The starting design was a helical minibinder of 93 residues, set against the helices of a YlbF family regulator from Verrucomicrobiota.

Target sequence: MDTGLESGPVLEKTIELCEAIVSQPAFAALRRDIDTFMGDNEAMQLYRDVAEKGQELSFKQQSGAGLTLEDISSFEQQRENLLRNNVARAFIEAQQQLNRVQQNVTRYINKTFELGRVPGPEDFGSCGPECSCGG

Starting binder sequence: SDPFLRIQRNAQKLSEETYQEFSDLSYRLHLARKRIREEPTEADRREEREALRQLKRLARRYLGVSDRTFDRLEAMGFGIFAFIWMFRNVMPN

Predicted structure:
């Protein structure tokens, strides 16, 4: 009988899901984008610049000072410079796509536990997987 | 093998309390390093070592990042909290 999360059939299908995720050509392409970024000194420096500036602004707010228009403008310019670099942009887009895959899987699993049955398209029709009404 | 991906996924799951711990320790480390650059004292060097030690413990526990990986990221100029901040505040989509 179905014993839930710890039974062999559920574990087998979970492993198959994981294998399907990592075996997709799109997933391999995203991993290559990450590896390319890690080896590109210019893209890495642009990323470090934005990360350091962002942390600096966070520390400024934490010290009790407010952010000025120049602070915001300067940060936005650095972010634009980062995103114009094709290697850095591909890295950021790869991270976003991997996050969306995980959210979509999680949303279906959560809906299954909520409904007590396998979700169909109508269970997402009014809100969809991207909507916040389910989570 | 993929520290950036691991940090991204785990950073999105951090509680507000744990995120704030990373932020506070990174701020303490930043201040200690600034003072060491201006006029080194043993007290500031001790504060730097302690803040780093605590950050490594948090990174192991909440991000799955080993001390070796932590040190490699620092050597490349990446603070662990800068990555967390980026994934939570600057590059969401």
């Amino acid at each position: 009988m179905d014993t839930g999360l710890e039974s062999g059939p559920v574990l087998e299908k979970t492993i198959e899901l994981c294998e399907a995720i990592v075996s997709q050509p799109a997933f391999a392409a995203l991993r290559r984008d990450i590896d390319t970024f890690m080896g590109d000194n210019e893209a890495m420096q642009l990323y470090r610049d934005v990360a350091e500036k962002g942390q600096e602004l966070s520390f400024k707010q934490q010290s009790g000072a407010g952010l000025t228009l120049e602070d915001i403008s300067s940060f936005e310019q650095q972010r634009e410079n980062l995103l114009r670099n094709n290697v850095a942009r591909a890295f950021i887009e790869a991270q976003q796509q991997l996050n969306r895959v995980q959210q979509n899987v999680t949303r279906y699993i959560n809906k299954t536990f909520e409904l007590g049955r396998v979700p169909g398209p109508e269970d997402f029709g009014s809100c969809g997987p991207e909507c916040s009404c389910g989570g | 093998s993929d520290p950036f991906l691991r940090i991204q996924r785990n950073a999105q799951k951090l509680s507000e309390e744990t995120y704030q711990e990373f932020s506070d320790l990174s701020y303490r480390l930043h201040l200690a390093r600034k003072r060491i650059r201006e006029e080194p004292t043993e007290a500031d060097r001790r504060e730097e070592r302690e803040a780093l030690r605590q950050l490594k413990r948090l990174a192991r526990r909440y991000l799955g990042v080993s001390d070796r990986t932590f040190d490699r990221l620092e050597a490349m100029g990446f603070g662990i909290f800068a990555f967390i901040w980026m994934f939570r505040n600057v590059m969401p989509n």

Every structure and binding outcome described here was computed by a prediction model rather than measured.

The binder met the target in three areas. Its helix 1 placed F4 against target F37, M38 and F91, with the following residues reaching toward target Q95, L98 and Q102. Its helix 2 lay across target F59 and Q62. Its helix 5 and the flanking loops covered a largely hydrophobic surface that included target Y47, A51, G54 and F75.

## Mutant 1: R9Q/S23R

With R9Q/S23R, predicted affinity rose. On binder helix 1, R9 had leaned against target Q102, whereas the shorter glutamine touched target N99 and hydrogen-bonded to it. On helix 2, R23 kept the serine's hydrogen bond to target Q62. Binder L5, F81 and V90 also picked up contacts with target N99, S58 and R79, respectively. Pairing two amides may have helped, but neither edit was tested alone. This mutant became the current lead.

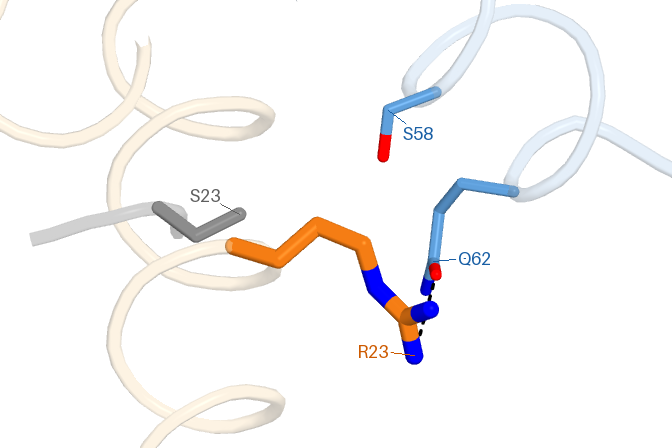
S23R beside target S58 and Q62, with the old side chain in gray, the new one in orange and target residues in blue. Throughout, dashed lines are the polar contacts of just the one model drawn; some don't hold up in repeat predictions, and the text doesn't count them.

## Mutant 2: F81L

F81L ranked worse than the current lead and was dropped. The phenylalanine on binder helix 5 had spanned target Q55, S58 and F59, while leucine reached only F59. Binder R23 also lost its hydrogen bond to target Q62. A broad, flat ring probably covered this stretch of helix better than a smaller, branched side chain could.

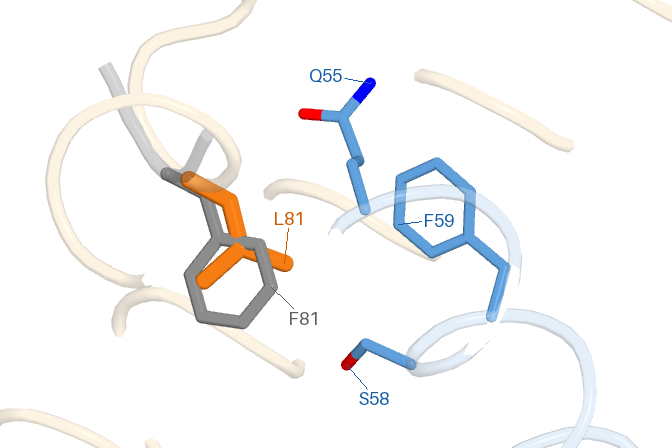
F81L with target Q55, S58 and F59.

## Mutant 3: D24N/G77W

The pair D24N/G77W was predicted to be harmful and was not kept. On binder helix 2, asparagine preserved the aspartate's hydrogen bond to target Q62. Binder loop residue G77 had only grazed target R48, and tryptophan settled against both M44 and R48 there. However, binder L5 and Q9 lost their hold on target N99. The bulky ring may have shifted the binder, trading contact in one area for contact in another.

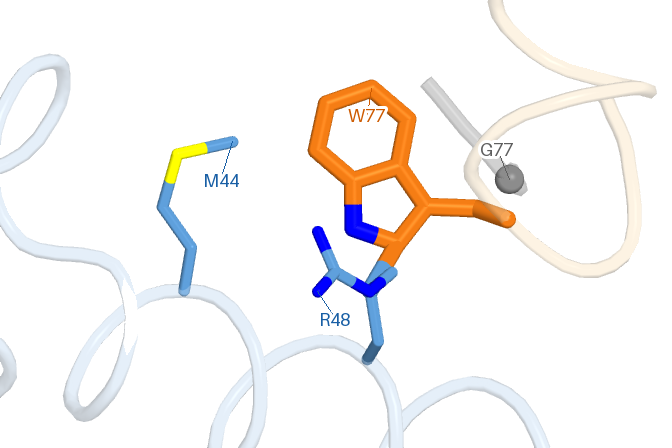
G77W with target M44 and R48.

## Mutant 4: V90G

V90G left predicted affinity about the same, so the current lead stood. The valine, in the loop after binder helix 5, had rested on target F75 and R79. Glycine hardly reached either, but neighboring binder M91 gained contact with target R79, which may have offset the loss.

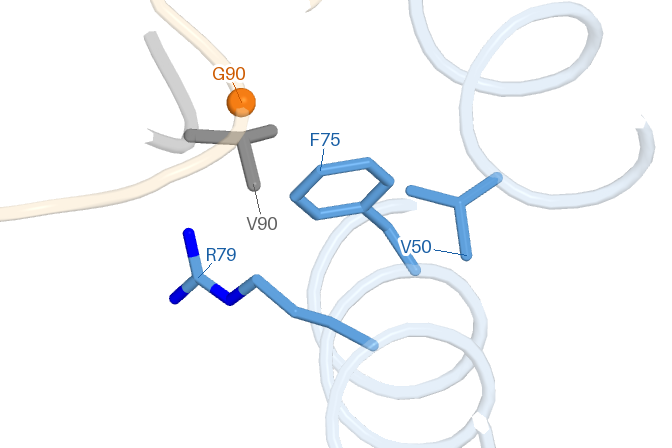
V90G near target V50, F75 and R79.

## Mutant 5: M91F

M91F was predicted to be harmless, with no advantage to carry forward. In the binder's end loop, methionine had touched target I92 and Q96. Phenylalanine touched target L82 and I92, and binder N93 added a hydrogen bond to target N99. Either hydrophobic side chain seemed to serve at this position.

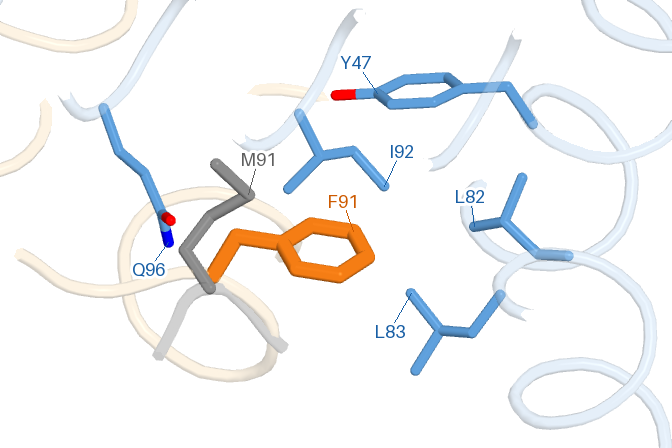
M91F with target residues including L82, I92 and Q96.

## Mutant 6: A82I

Predicted affinity fell with A82I, and the edit was set aside. On binder helix 5, alanine had nestled against target A51 and Q55, with its backbone hydrogen-bonded to that glutamine. Isoleucine retained only the A51 contact, and binder S26 and Y27 lost touch with target F59 and Q62, respectively. The larger side chain probably wedged apart helices that had fitted closely.

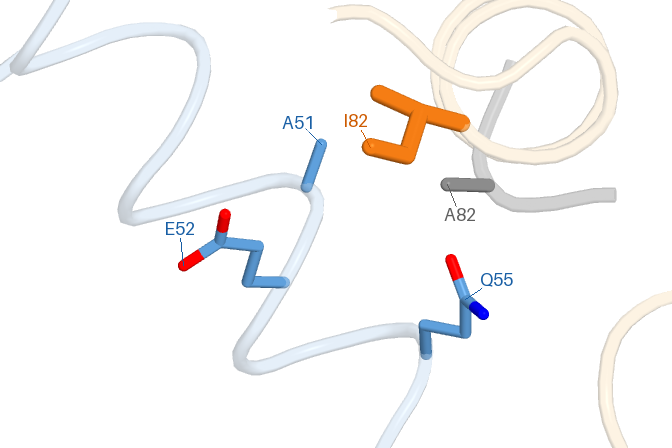
A82I with target A51, E52 and Q55.

## Mutant 7: A82V

The A82V mutant was expected to be a far weaker binder and was also dropped. The binder could no longer be placed reliably, so there were no new contacts to compare with the alanine's fit against target A51 and Q55. Valine and isoleucine both branch next to the backbone, which may crowd this spot and suits a helix less well. That did not explain why the smaller valine fared worse.

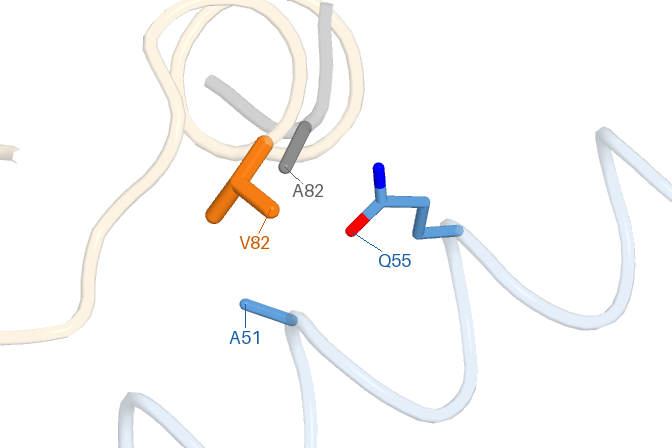
A82V with target A51 and Q55.

## Mutant 8: F83L

F83L ranked better and joined R9Q/S23R in the current lead. The phenylalanine on binder helix 5 had lain against target Y47, which leucine only brushed, and binder V90 lost its contact with target R79. These contacts did not explain the gain. Leucine favors helices and may have let this one sit more comfortably.

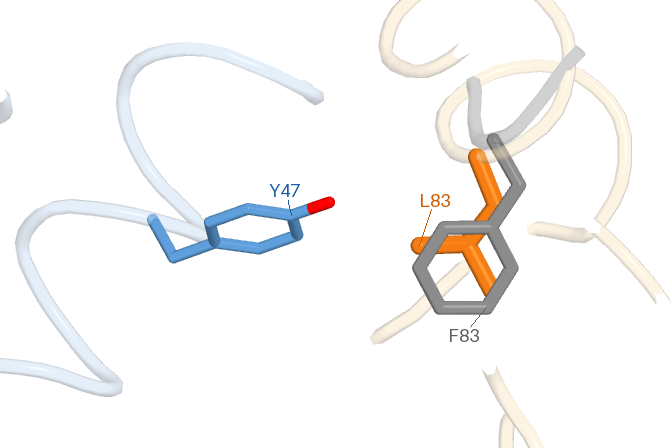
F83L beside target Y47.

## Mutant 9: D24S

D24S ranked level with the current lead and was not adopted. Serine on binder helix 2 hydrogen-bonded to target Q62, just as aspartate had. A neutral glutamine can pair with a hydroxyl as well as a carboxylate, so the negative charge appeared unnecessary.

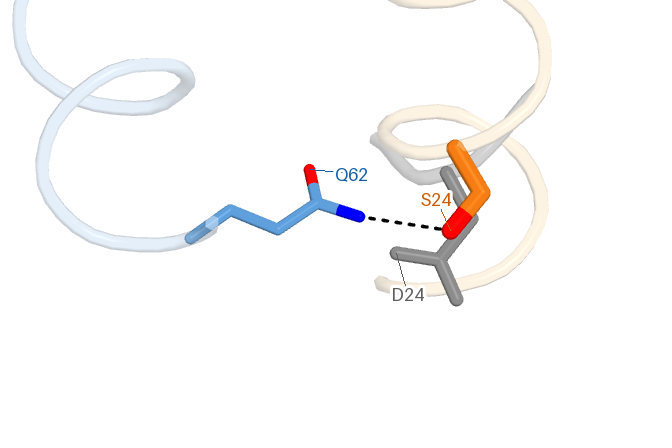
D24S beside target Q62.

## Mutant 10: L5R

L5R was predicted to be helpful and was added to the current lead. Leucine on binder helix 1 had touched target L98 and N99. Arginine kept those contacts and added hydrogen bonds to target Q102 and the backbone of target L98. Its long stem apparently stood in for leucine while its charged tip reached polar partners. Elsewhere, binder P3 and F4 gained contact with target M38 and F37, respectively, and binder W85 hydrogen-bonded to target S58.

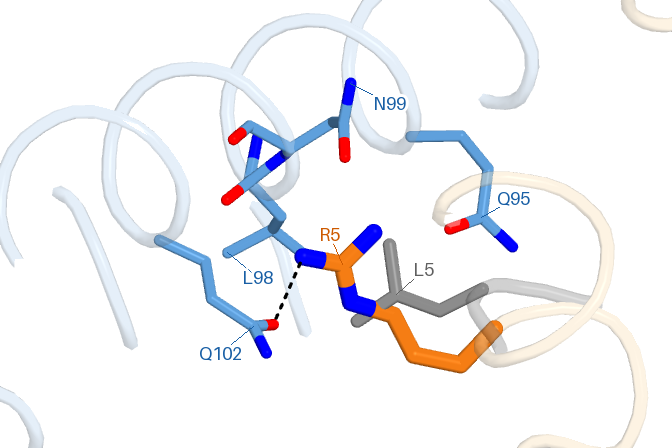
L5R with target Q95, L98, N99 and Q102.

## Mutant 11: Q9S/R23I

With Q9S/R23I, predicted affinity fell, and neither edit was kept. In the current lead, binder Q9 hydrogen-bonded to target Q102, while binder R23 lay along target F59 and Q62. Serine lost that bond and merely skimmed target N99, and isoleucine held only target Q62. Both replacements may have been too short, though their effects could not be separated.

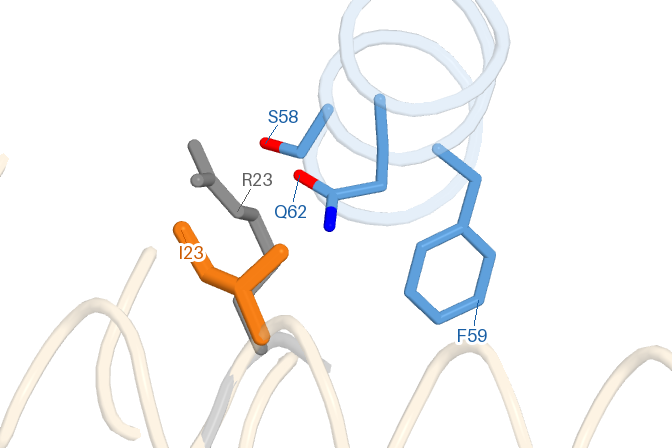
R23I with target S58, F59 and Q62.

## Mutant 12: F4L/R5V

F4L/R5V ranked far worse and was discarded. On binder helix 1, leucine kept target M38 and F91 and made a backbone hydrogen bond to target Q95, but lost the aromatic contact with target F37. Valine met target I34 and Q95, giving up the arginine's bonds to target L98 and Q102. Binder D2 and P3 also lost contacts, suggesting that the pair of edits had reseated this end of the binder.

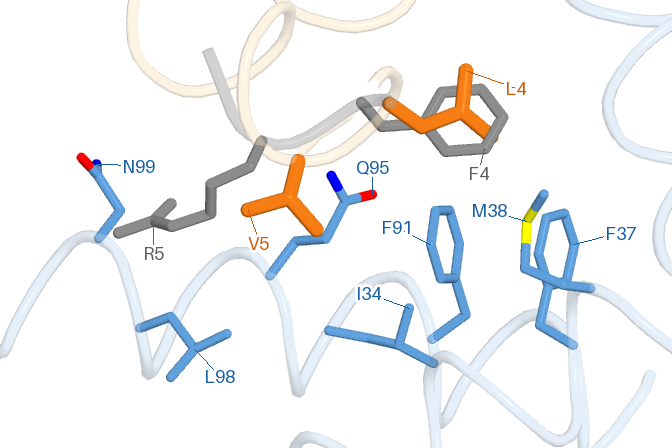
F4L/R5V with target residues including F37, M38, F91, Q95 and L98.

## Mutant 13: Y27F/W85F

Y27F/W85F was predicted to be harmless, and the current lead stayed unchanged. On binder helix 2, F27 covered target F59 and Q62 as tyrosine had. On helix 5, F85 stayed against target G54 and F75 but lacked the tryptophan's hydrogen bond to target S58. Binder V90 regained target R79. The aromatic surfaces seemed to matter more than the polar groups they carried.

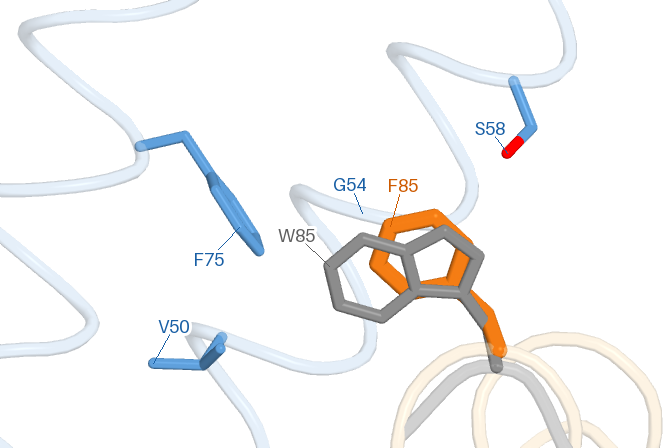
W85F with target V50, G54, S58 and F75.

## Mutant 14: R23Q/S26Y

R23Q/S26Y was expected to give a weaker binder and was left behind. On binder helix 2, glutamine kept target Q62 but exchanged the arginine's contact with target F59 for a hydrogen bond to target S58. Tyrosine extended the serine's reach from target F59 to Q55 as well. Meanwhile, binder F4 moved from target F37 and M38 to M44 and Y47, and binder R5 lost its bond to target L98. Displacing helix 1 may have outweighed the local gains.

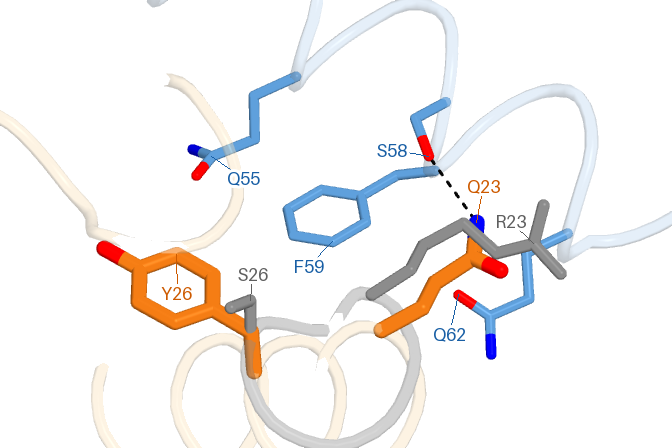
R23Q/S26Y with target Q55, S58, F59 and Q62.

## Mutant 15: S26Y/H30L

Predicted affinity fell sharply with S26Y/H30L, so the current lead stood. On binder helix 2, tyrosine met target Q55 instead of F59, while leucine kept the histidine's contact with target F59. Binder W85 lost its bond to target S58. These modest changes did not explain so large a drop. Both mutants containing S26Y ranked worse, which cast suspicion on bulk there without isolating it.

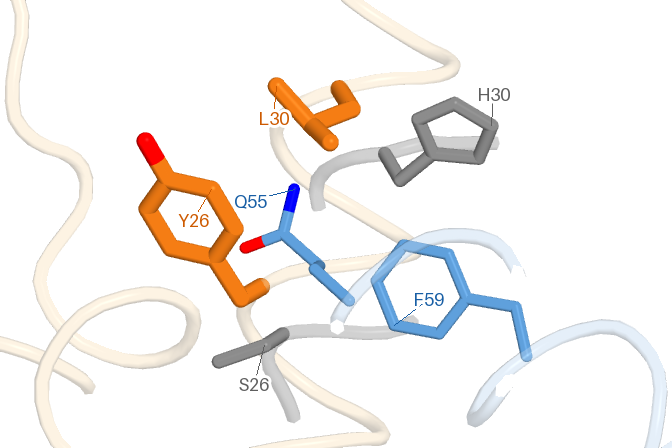
S26Y/H30L with target Q55 and F59.

## Mutant 16: F81Q/L83W

F81Q/L83W was predicted to be very harmful and was rejected. Binder F81 had covered target Q55, S58 and F59, and binder L83 had lightly touched target Y47, but the mutant gave no trustworthy arrangement of the complex. Losing the ring at 81 and adding bulk at 83 both ran against the results of earlier single edits on helix 5, so either could have contributed.

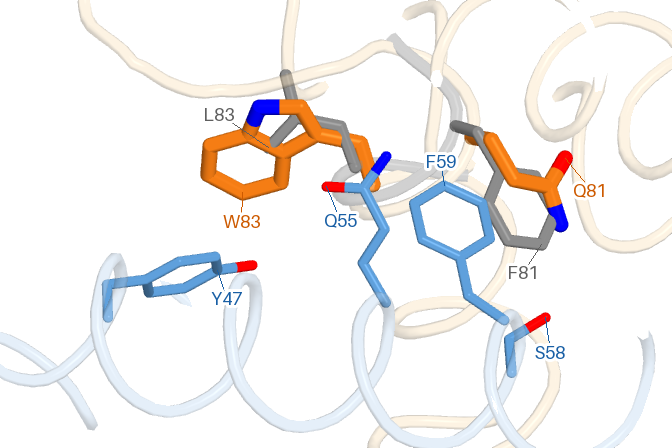
F81Q/L83W with target Y47, Q55, S58 and F59.

## Mutant 17: M86F

M86F ranked worse and was not kept. On binder helix 5, phenylalanine retained the methionine's contacts with target Y47, V50 and A51 and added target L82. Yet binder F4 lost target F37, binder M76 lost target M38, and binder W85 lost its bond to target S58. Flexible methionine probably fitted this surface with less disturbance than a rigid ring.

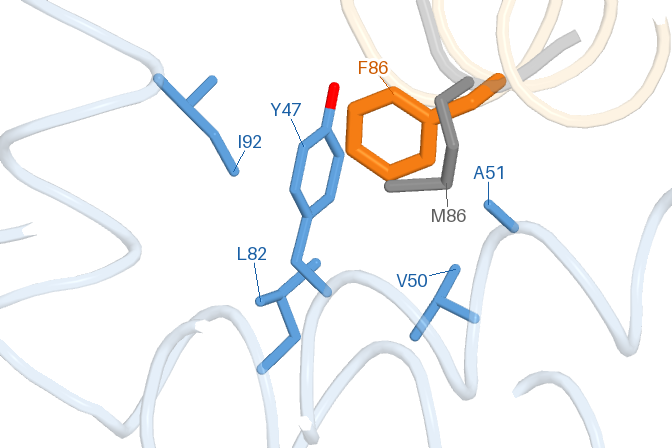
M86F with target Y47, V50, A51, L82 and I92.

## What this target wants from a binder

The best design overall was mutant 10, carrying L5R/R9Q/S23R/F83L. It ranked far better than the start, and its interface was predicted with confidence.

Final binder sequence: SDPFRRIQQNAQKLSEETYQEFRDLSYRLHLARKRIREEPTEADRREEREALRQLKRLARRYLGVSDRTFDRLEAMGFGIFALIWMFRNVMPN

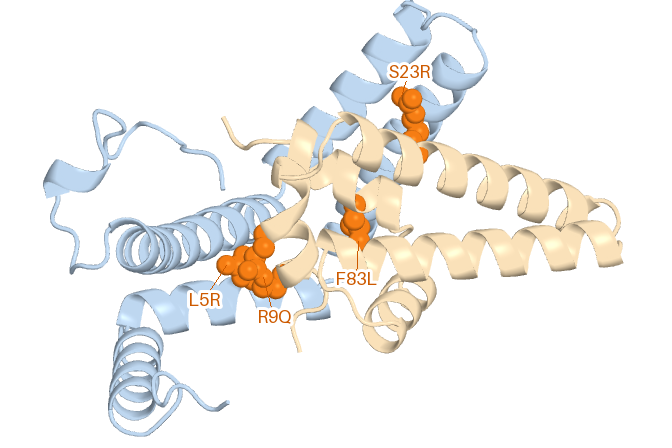
The whole final complex, with the target in pale blue, the binder in pale orange and the side chains that differ from the start as orange spheres.

On binder helix 5, the predictions favored a close fit: a small alanine at 82 against target A51 and Q55, an aromatic ring at 81 across target Q55, S58 and F59, and flexible methionine at 86 over target Y47, V50 and A51. Leucine was preferred to phenylalanine at binder position 83, while either tryptophan or phenylalanine served at 85.

On binder helix 1, they favored keeping F4 in the hydrophobic patch of target F37, M38 and F91, with long hydrogen-bonding side chains, R5 and Q9, facing target L98, N99 and Q102. On binder helix 2, they favored a long R23, a small S26, an aromatic residue at 27 and H30 around target F59 and Q62. Apart from R5, these preferences on helices 1 and 2 rested on paired edits. Binder positions 24, 90 and 91 tolerated the single edits tried.

The predictions argued against branched side chains at binder position 82, losing the ring at 81, shortening 4 and 5 together and placing a ring at 86. Less certainly, they disfavored large aromatics at 26 and 77. Several bulkier side chains gained contacts locally while the binder lost others farther away, so the favored designs kept helices 1, 2 and 5 seated together.